# Fitting a nanobody to a TfoX N-terminal domain

The target is a protein containing a TfoX N-terminal domain. Its site is a helical surface, bordered by loops and a strand, that mixes hydrophobic and charged side chains.

Target sequence: MPAPLPDYVTHSVELLSPLGAVRILRMFGGFGLYVDDVFMALVANEQLYLKADDTTRGRFEAAGCRPFVYEGGSKTVTMSYWTAPDDALESPALMLPWARLAFEAGLRARAAKTRTKRPPTRGKSSS

Starting nanobody: DVQLVESGGGLVQPGGSLRLSCAASESIFSARVMAWYRQGPGEQRELVAVIYGKNDTYYADSVKGRFTISRDNAKNMVYLLMSNLRPEDTAVYYCNRGSNAPWGQGTQVTVSS

Each chain is numbered sequentially, without an antibody numbering scheme. All structures, and all judgments of whether binding rises, falls or holds, are computed rather than measured. Each mutant carries replacements in the binder and is compared with the template, the best design so far.

## CDR2 and the target helix

The first mutant changes aspartate 56 to phenylalanine, tyrosine 58 to phenylalanine and glycine 98 to alanine, and is predicted to underperform the template badly. In the template, binder Asp56 forms a salt bridge with target Arg100, and binder Tyr58 hydrogen-bonds to target Arg108. Phenylalanine can do neither. Alanine adds bulk where glycine grazes target Val38 and Phe103. The mutant has no reliable placement, so the cause is uncertain.

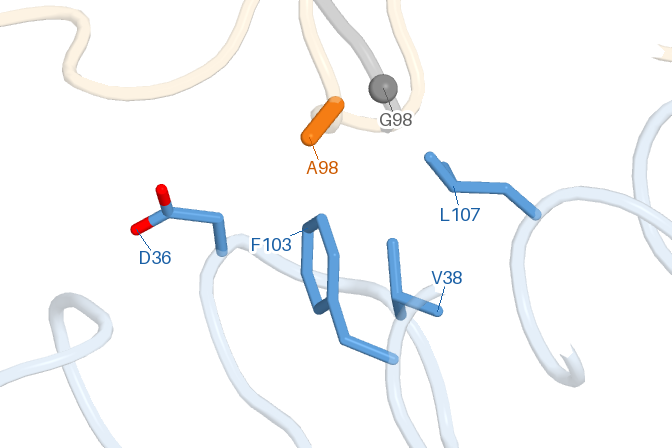
Glycine 98 to alanine near Asp36, Val38, Phe103 and Leu107, with the old side chain gray, the new one orange and target residues blue. Throughout, dashed lines are the polar contacts of just the one model drawn; the discussion ignores those that don't recur across predictions.

In this binder, tyrosine 52 to aspartate with asparagine 100 to tyrosine sharply reduces predicted binding. Binder Tyr52 lies against target Leu19, Arg100, Phe103 and Glu104, hydrogen-bonding to Glu104 and the Arg100 backbone. Aspartate lacks the ring and may repel Glu104, though no dependable pose emerges. Binder Asn100 only skims the target.

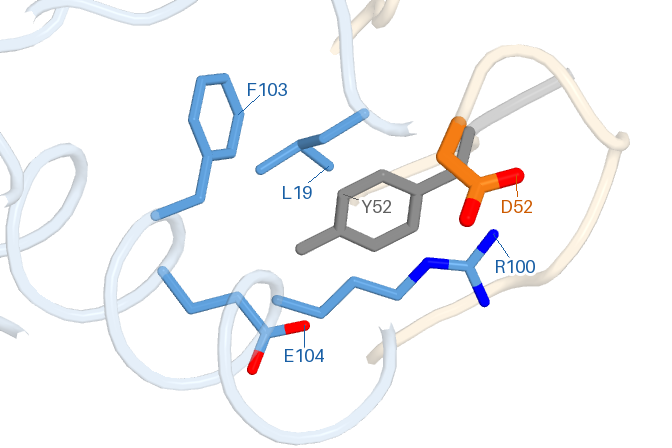
Tyrosine 52 to aspartate, overlaid on the template's pose, beside target Leu19, Arg100, Phe103 and Glu104.

Against the target, the mutant with valine 33 to tyrosine and tyrosine 58 to arginine performs far worse in the model. Binder Tyr33 extends valine's contact with target Phe103 to Leu107. Binder Arg58 pairs with target Glu104, but loses the Arg108 hydrogen bond and approaches the target's positive Arg59. Binder residues 50, 52 and 56 also lose contacts.

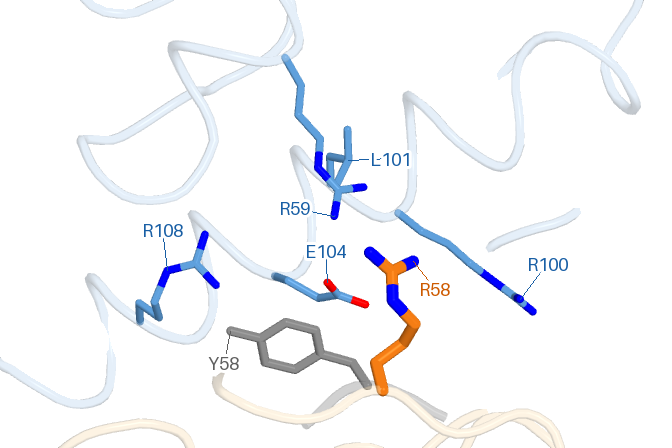
Tyrosine 58 to arginine among target Arg59, Glu104 and Arg108.

For tyrosine 52 to leucine with aspartate 56 to leucine, the model reports severely impaired binding and no trustworthy pose. Leucine is hydrophobic, but cannot supply the tyrosine's hydrogen bonds or the aspartate's salt bridge.

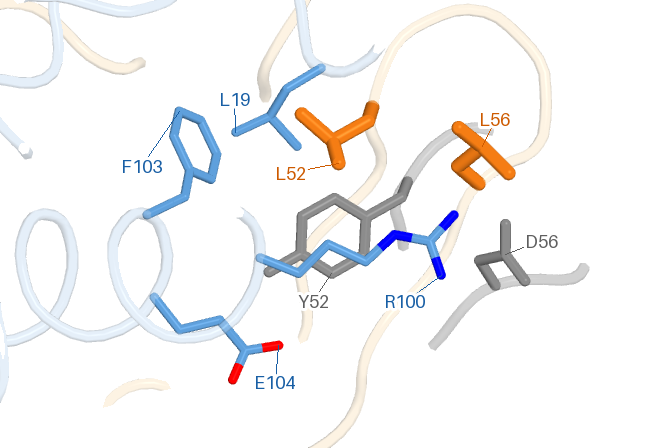
Leucines at 52 and 56 near target Leu19, Arg100, Phe103 and Glu104.

Modelled with the target, the mutant combining valine 50 to leucine, tyrosine 52 to alanine and tyrosine 58 to leucine seems a much weaker binder. It enlarges the residue touching target Leu107 and removes both rings that meet target Glu104. Its position is unresolved.

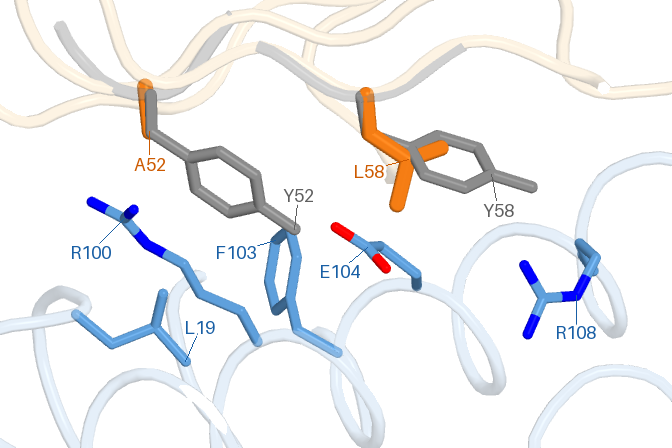
Tyrosine 52 to alanine and tyrosine 58 to leucine, overlaid on the template's pose, near target Phe103, Glu104 and Arg108.

With tyrosine 52 to leucine, aspartate 56 to asparagine and asparagine 100 to serine, the binder is expected to grip far worse. Keeping position 56 polar does not restore a convincing pose, which casts suspicion on the loss of binder Tyr52.

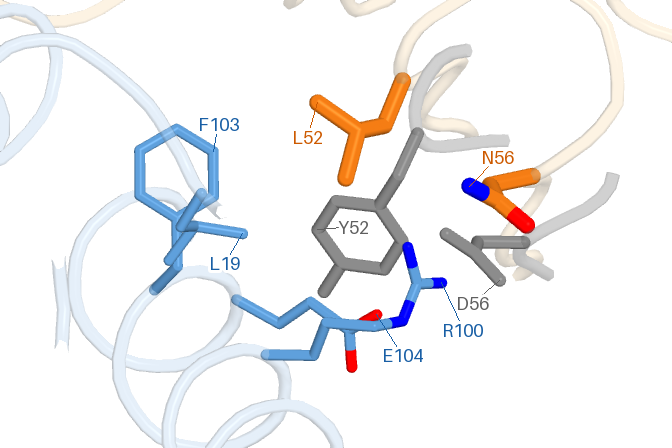
Tyrosine 52 to leucine and aspartate 56 to asparagine near target Arg100, Phe103 and Glu104.

## CDR3, CDR2 and the rim of the site

Serine 99 to methionine with asparagine 100 to valine is predicted to underperform the template. Binder Met99 trades serine's contact with target Asp37 for Val38 and Arg110, adding a backbone hydrogen bond to the latter. Binder Val100 merely brushes target Asp37. These contacts do not explain the decline.

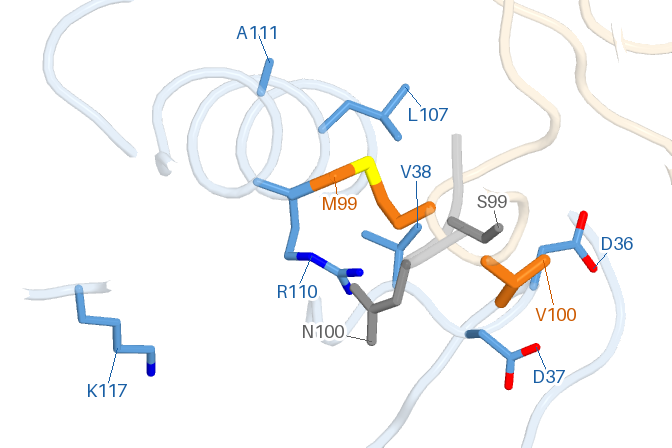
Serine 99 to methionine and asparagine 100 to valine near target Asp37, Val38 and Arg110.

Tyrosine 52 to lysine, tyrosine 58 to tryptophan and alanine 101 to glycine together greatly reduce computed binding. Lysine could in principle pair with target Glu104, but both tyrosines' hydroxyls are gone and no credible pose results. Binder Ala101 has no steady contact to lose.

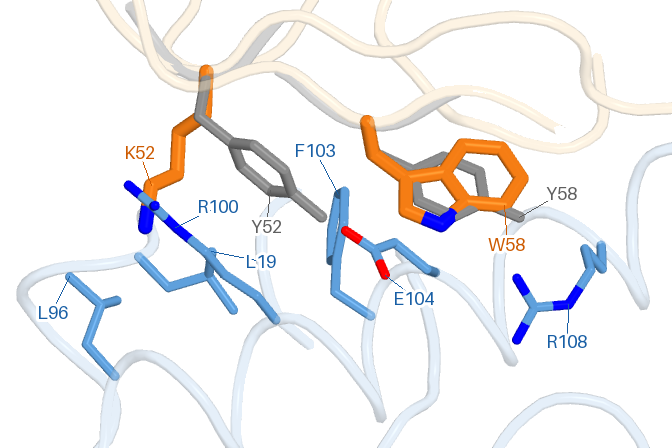
Tyrosine 52 to lysine and tyrosine 58 to tryptophan, overlaid on the template's pose, near target Arg100, Glu104 and Arg108.

The mutant with glycine 53 to arginine and lysine 54 to aspartate performs better than the template in the model. Neither original residue holds a steady contact. Now binder Arg53 rests against target Gly20 and pairs with Asp36, while binder Asp54 pairs with target Arg100. Complementary charge is the likely benefit, and this mutant becomes the template.

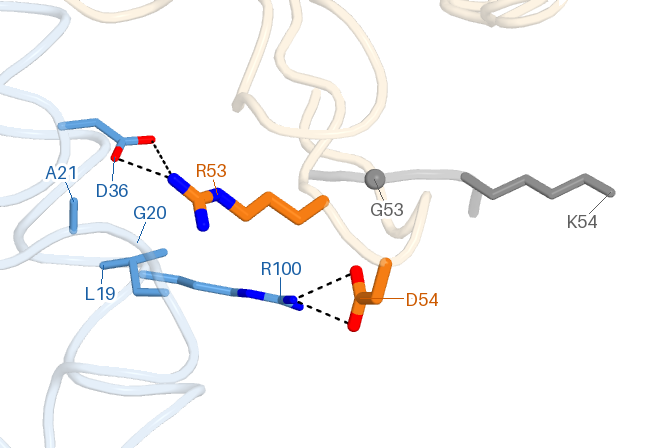
Glycine 53 to arginine and lysine 54 to aspartate near target Gly20, Asp36 and Arg100.

For alanine 35 to tyrosine, serine 99 to leucine and alanine 101 to glycine, the calculation gives heavily impaired binding and no settled placement. In the template, binder Ala35 lightly touches target Leu107, while binder residues 99 and 101 meet target Arg110. A tyrosine may not fit at 35.

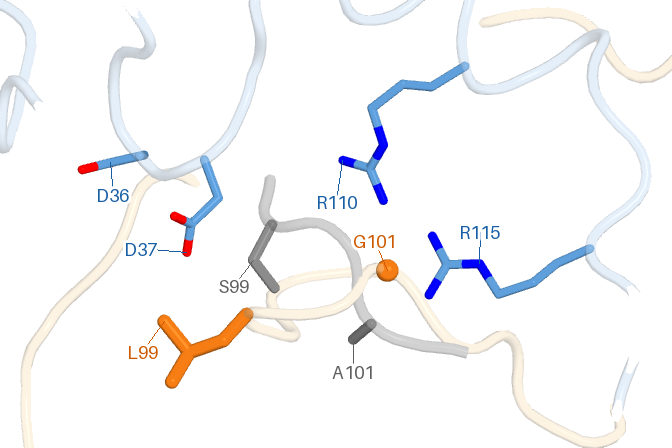
Serine 99 to leucine and alanine 101 to glycine, overlaid on the template's pose, near target Asp37 and Arg110.

Modelled in complex, the mutant with serine 99 to alanine, asparagine 100 to leucine and alanine 101 to serine appears weaker. Position 99 keeps its backbone hydrogen bond to target Arg110, position 101 gains one, and the leucine makes only glancing contacts. Binder Arg32 even gains a salt bridge to target Asp37, so the loss is unexplained.

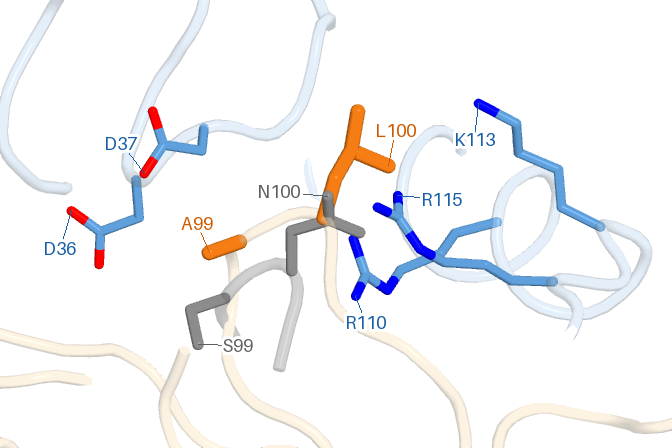
Serine 99 to alanine and asparagine 100 to leucine near target Asp37, Arg110 and Arg115.

## CDR1 and the hydrophobic patch

With valine 33 to isoleucine, aspartate 56 to glycine and serine 99 to glycine, the binder is predicted to grip better. Where valine meets only target Phe103, isoleucine also reaches Leu19 and Asp36, and its backbone hydrogen-bonds to Asp36. Binder Gly56 gives up a salt bridge to target Arg100, perhaps affordable because binder Asp54 supplies one. Binder Gly99 retains the backbone bond to target Arg110. No single replacement can be credited, and all three enter the template.

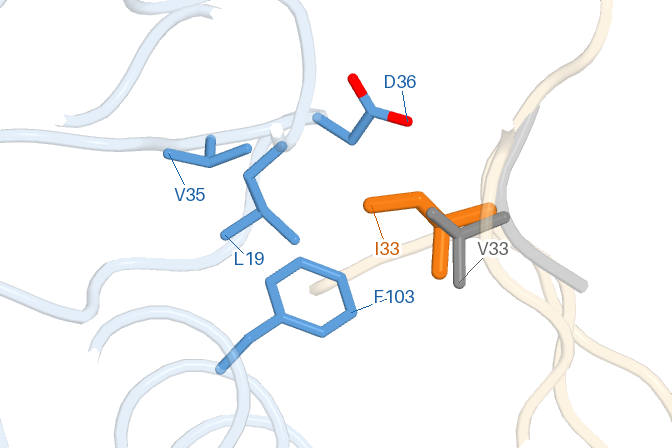
Valine 33 to isoleucine beside target Leu19, Asp36 and Phe103.

Isoleucine 33 to alanine with glycine 99 to alanine roughly matches the template in predicted binding, and is not adopted. Binder Ala33 loses target Leu19 but keeps Phe103 and the backbone bond to Asp36. Binder Ala99 adds contact with target Val38, and binder Arg53 gains hydrogen bonds to the target backbone, possibly compensating.

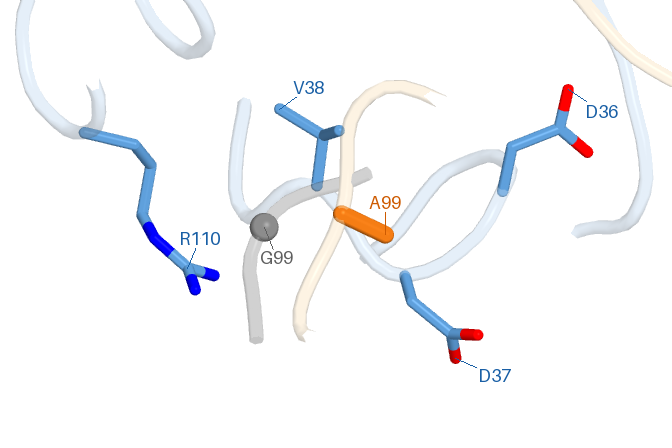
Glycine 99 to alanine near target Asp37, Val38 and Arg110.

In this binder, valine 50 to leucine with glycine 56 to tyrosine reduces predicted binding. The leucine touches target Phe103 as well as Leu107, and the tyrosine leans against target Arg100, which glycine only grazes. Crowding is possible, but the contacts show no clear cause.

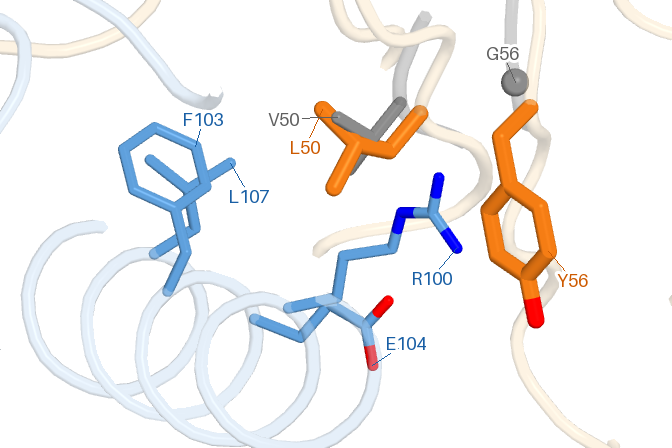
Valine 50 to leucine and glycine 56 to tyrosine near target Arg100, Phe103 and Leu107.

The mutant with alanine 35 to isoleucine, tyrosine 52 to glutamate and asparagine 100 to lysine performs far worse in the model, which cannot place it reliably. An acid again displaces the ring beside target Glu104, while isoleucine adds bulk near target Leu107 and lysine may repel target Arg110.

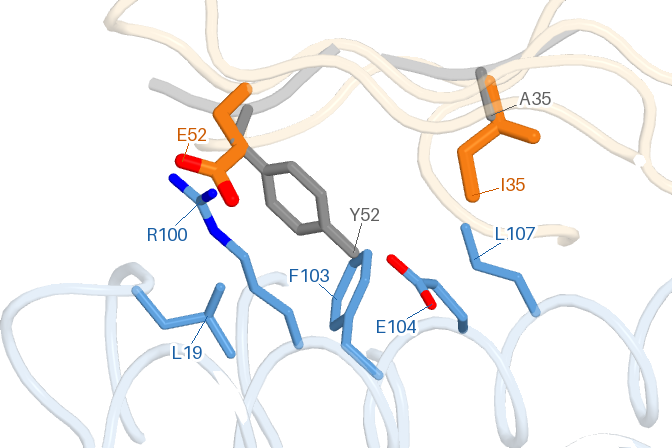
Tyrosine 52 to glutamate and alanine 35 to isoleucine, overlaid on the template's pose, near target Phe103, Glu104 and Leu107.

## Polar contacts around the patch

For aspartate 54 to tyrosine with tyrosine 58 to lysine, the model reports strongly impaired binding. Position 54 exchanges its salt bridge to target Arg100 for a faint touch on Pro18. Binder Lys58 still meets target Glu104 but, like the earlier arginine, loses the Arg108 hydrogen bond and sits near Arg59, suggesting repulsion.

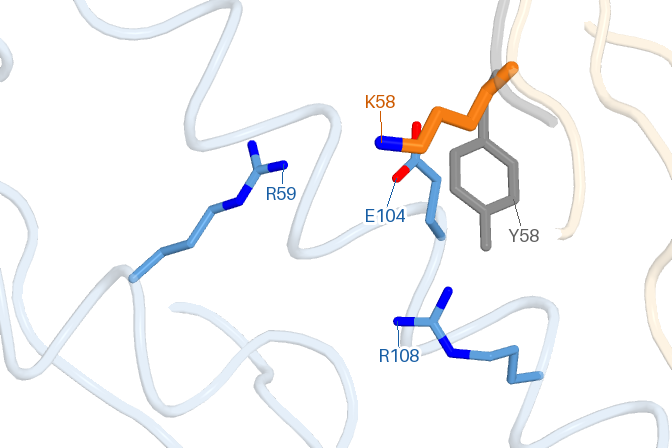
Tyrosine 58 to lysine among target Arg59, Glu104 and Arg108.

Modelled with the target, the mutant with isoleucine 33 to asparagine, valine 50 to tryptophan and arginine 53 to serine seems much weaker. The asparagine swaps hydrophobic packing for hydrogen bonds to target Asp36 and the Leu19 backbone, and the serine loses target Gly20. Tryptophan spans target Phe103 and Leu107, and its bulk may explain why the binder docks differently.

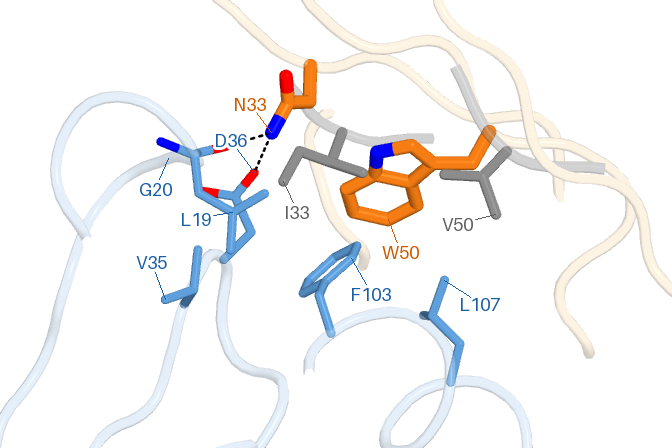
Isoleucine 33 to asparagine and valine 50 to tryptophan near target Leu19, Asp36, Phe103 and Leu107.

With arginine 32 to tyrosine and glycine 99 to isoleucine, the binder is expected to grip about the same, and the template stays. Either residue at 32 just brushes target Asp36. Binder Ile99 replaces the backbone bond to target Arg110 with packing against Val38 and Arg110, apparently an even trade. Contact with target Leu19 shifts from binder Ile33 to Arg53.

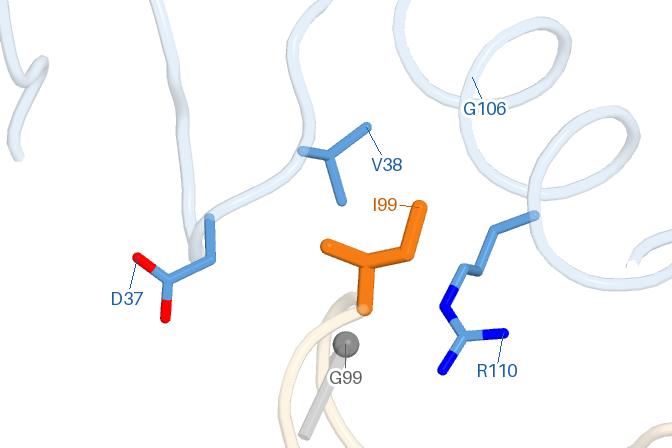
Glycine 99 to isoleucine near target Asp37, Val38 and Arg110.

Isoleucine 33 to valine with tyrosine 52 to phenylalanine is predicted to underperform the template. Valine retains only target Phe103. Phenylalanine still meets target Leu19, Arg100 and Phe103 but loses both hydrogen bonds. The pose survives here, unlike with the nonaromatic replacements at 52, suggesting that the ring seats the binder and the hydroxyl adds to the hold.

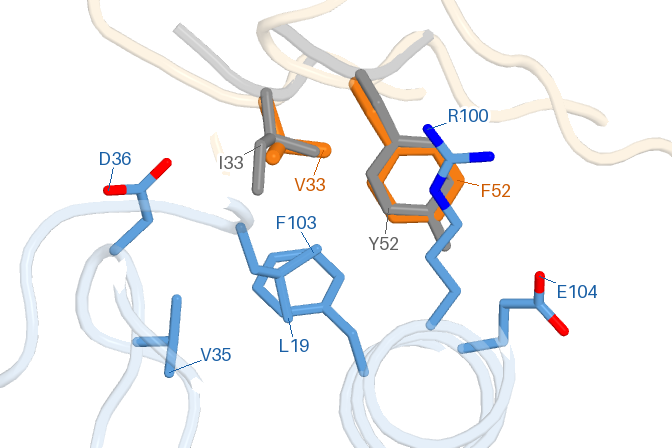
Tyrosine 52 to phenylalanine and isoleucine 33 to valine near target Leu19, Asp36, Phe103 and Glu104.

## The interface as a whole

The best design carries valine 33 to isoleucine, glycine 53 to arginine, lysine 54 to aspartate, aspartate 56 to glycine and serine 99 to glycine. It is predicted to bind better than the starting nanobody, with a confidently modelled interface.

Final sequence: DVQLVESGGGLVQPGGSLRLSCAASESIFSARIMAWYRQGPGEQRELVAVIYRDNGTYYADSVKGRFTISRDNAKNMVYLLMSNLRPEDTAVYYCNRGGNAPWGQGTQVTVSS

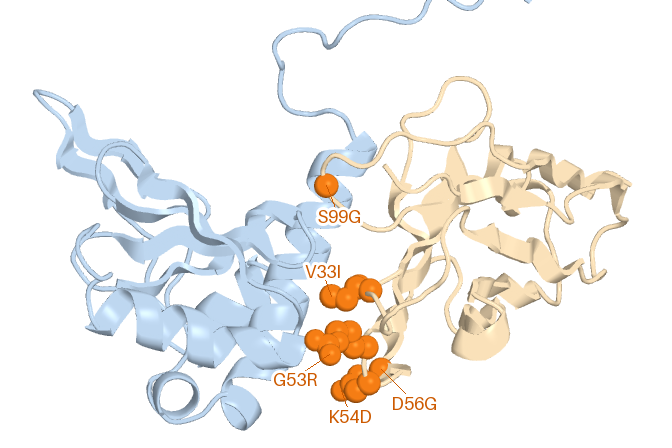
The final complex, with the target pale blue, the binder pale orange and side chains that differ from the start as orange spheres.

The predictions favor tyrosines at binder positions 52 and 58, combining packing with hydrogen bonds along the target helix from Arg100 to Arg108. They favor an acid at 54 facing target Arg100, together with arginine at 53 by target Gly20, although that arginine's bridge to Asp36 does not persist. Modest hydrophobic residues suit the center: isoleucine or alanine at 33 against target Phe103, and valine at 50 with framework Leu47 against target Leu107.

Position 99 is more permissive, accepting glycine, alanine or isoleucine near target Arg110 in suitable combinations, and 56 can be glycine once Asp54 is present. Because replacements always come in groups, each preference is an inference. The predictions argue against losing the tyrosine at 52, placing positive charge at 58 near target Arg59, and enlarging 35 or 50.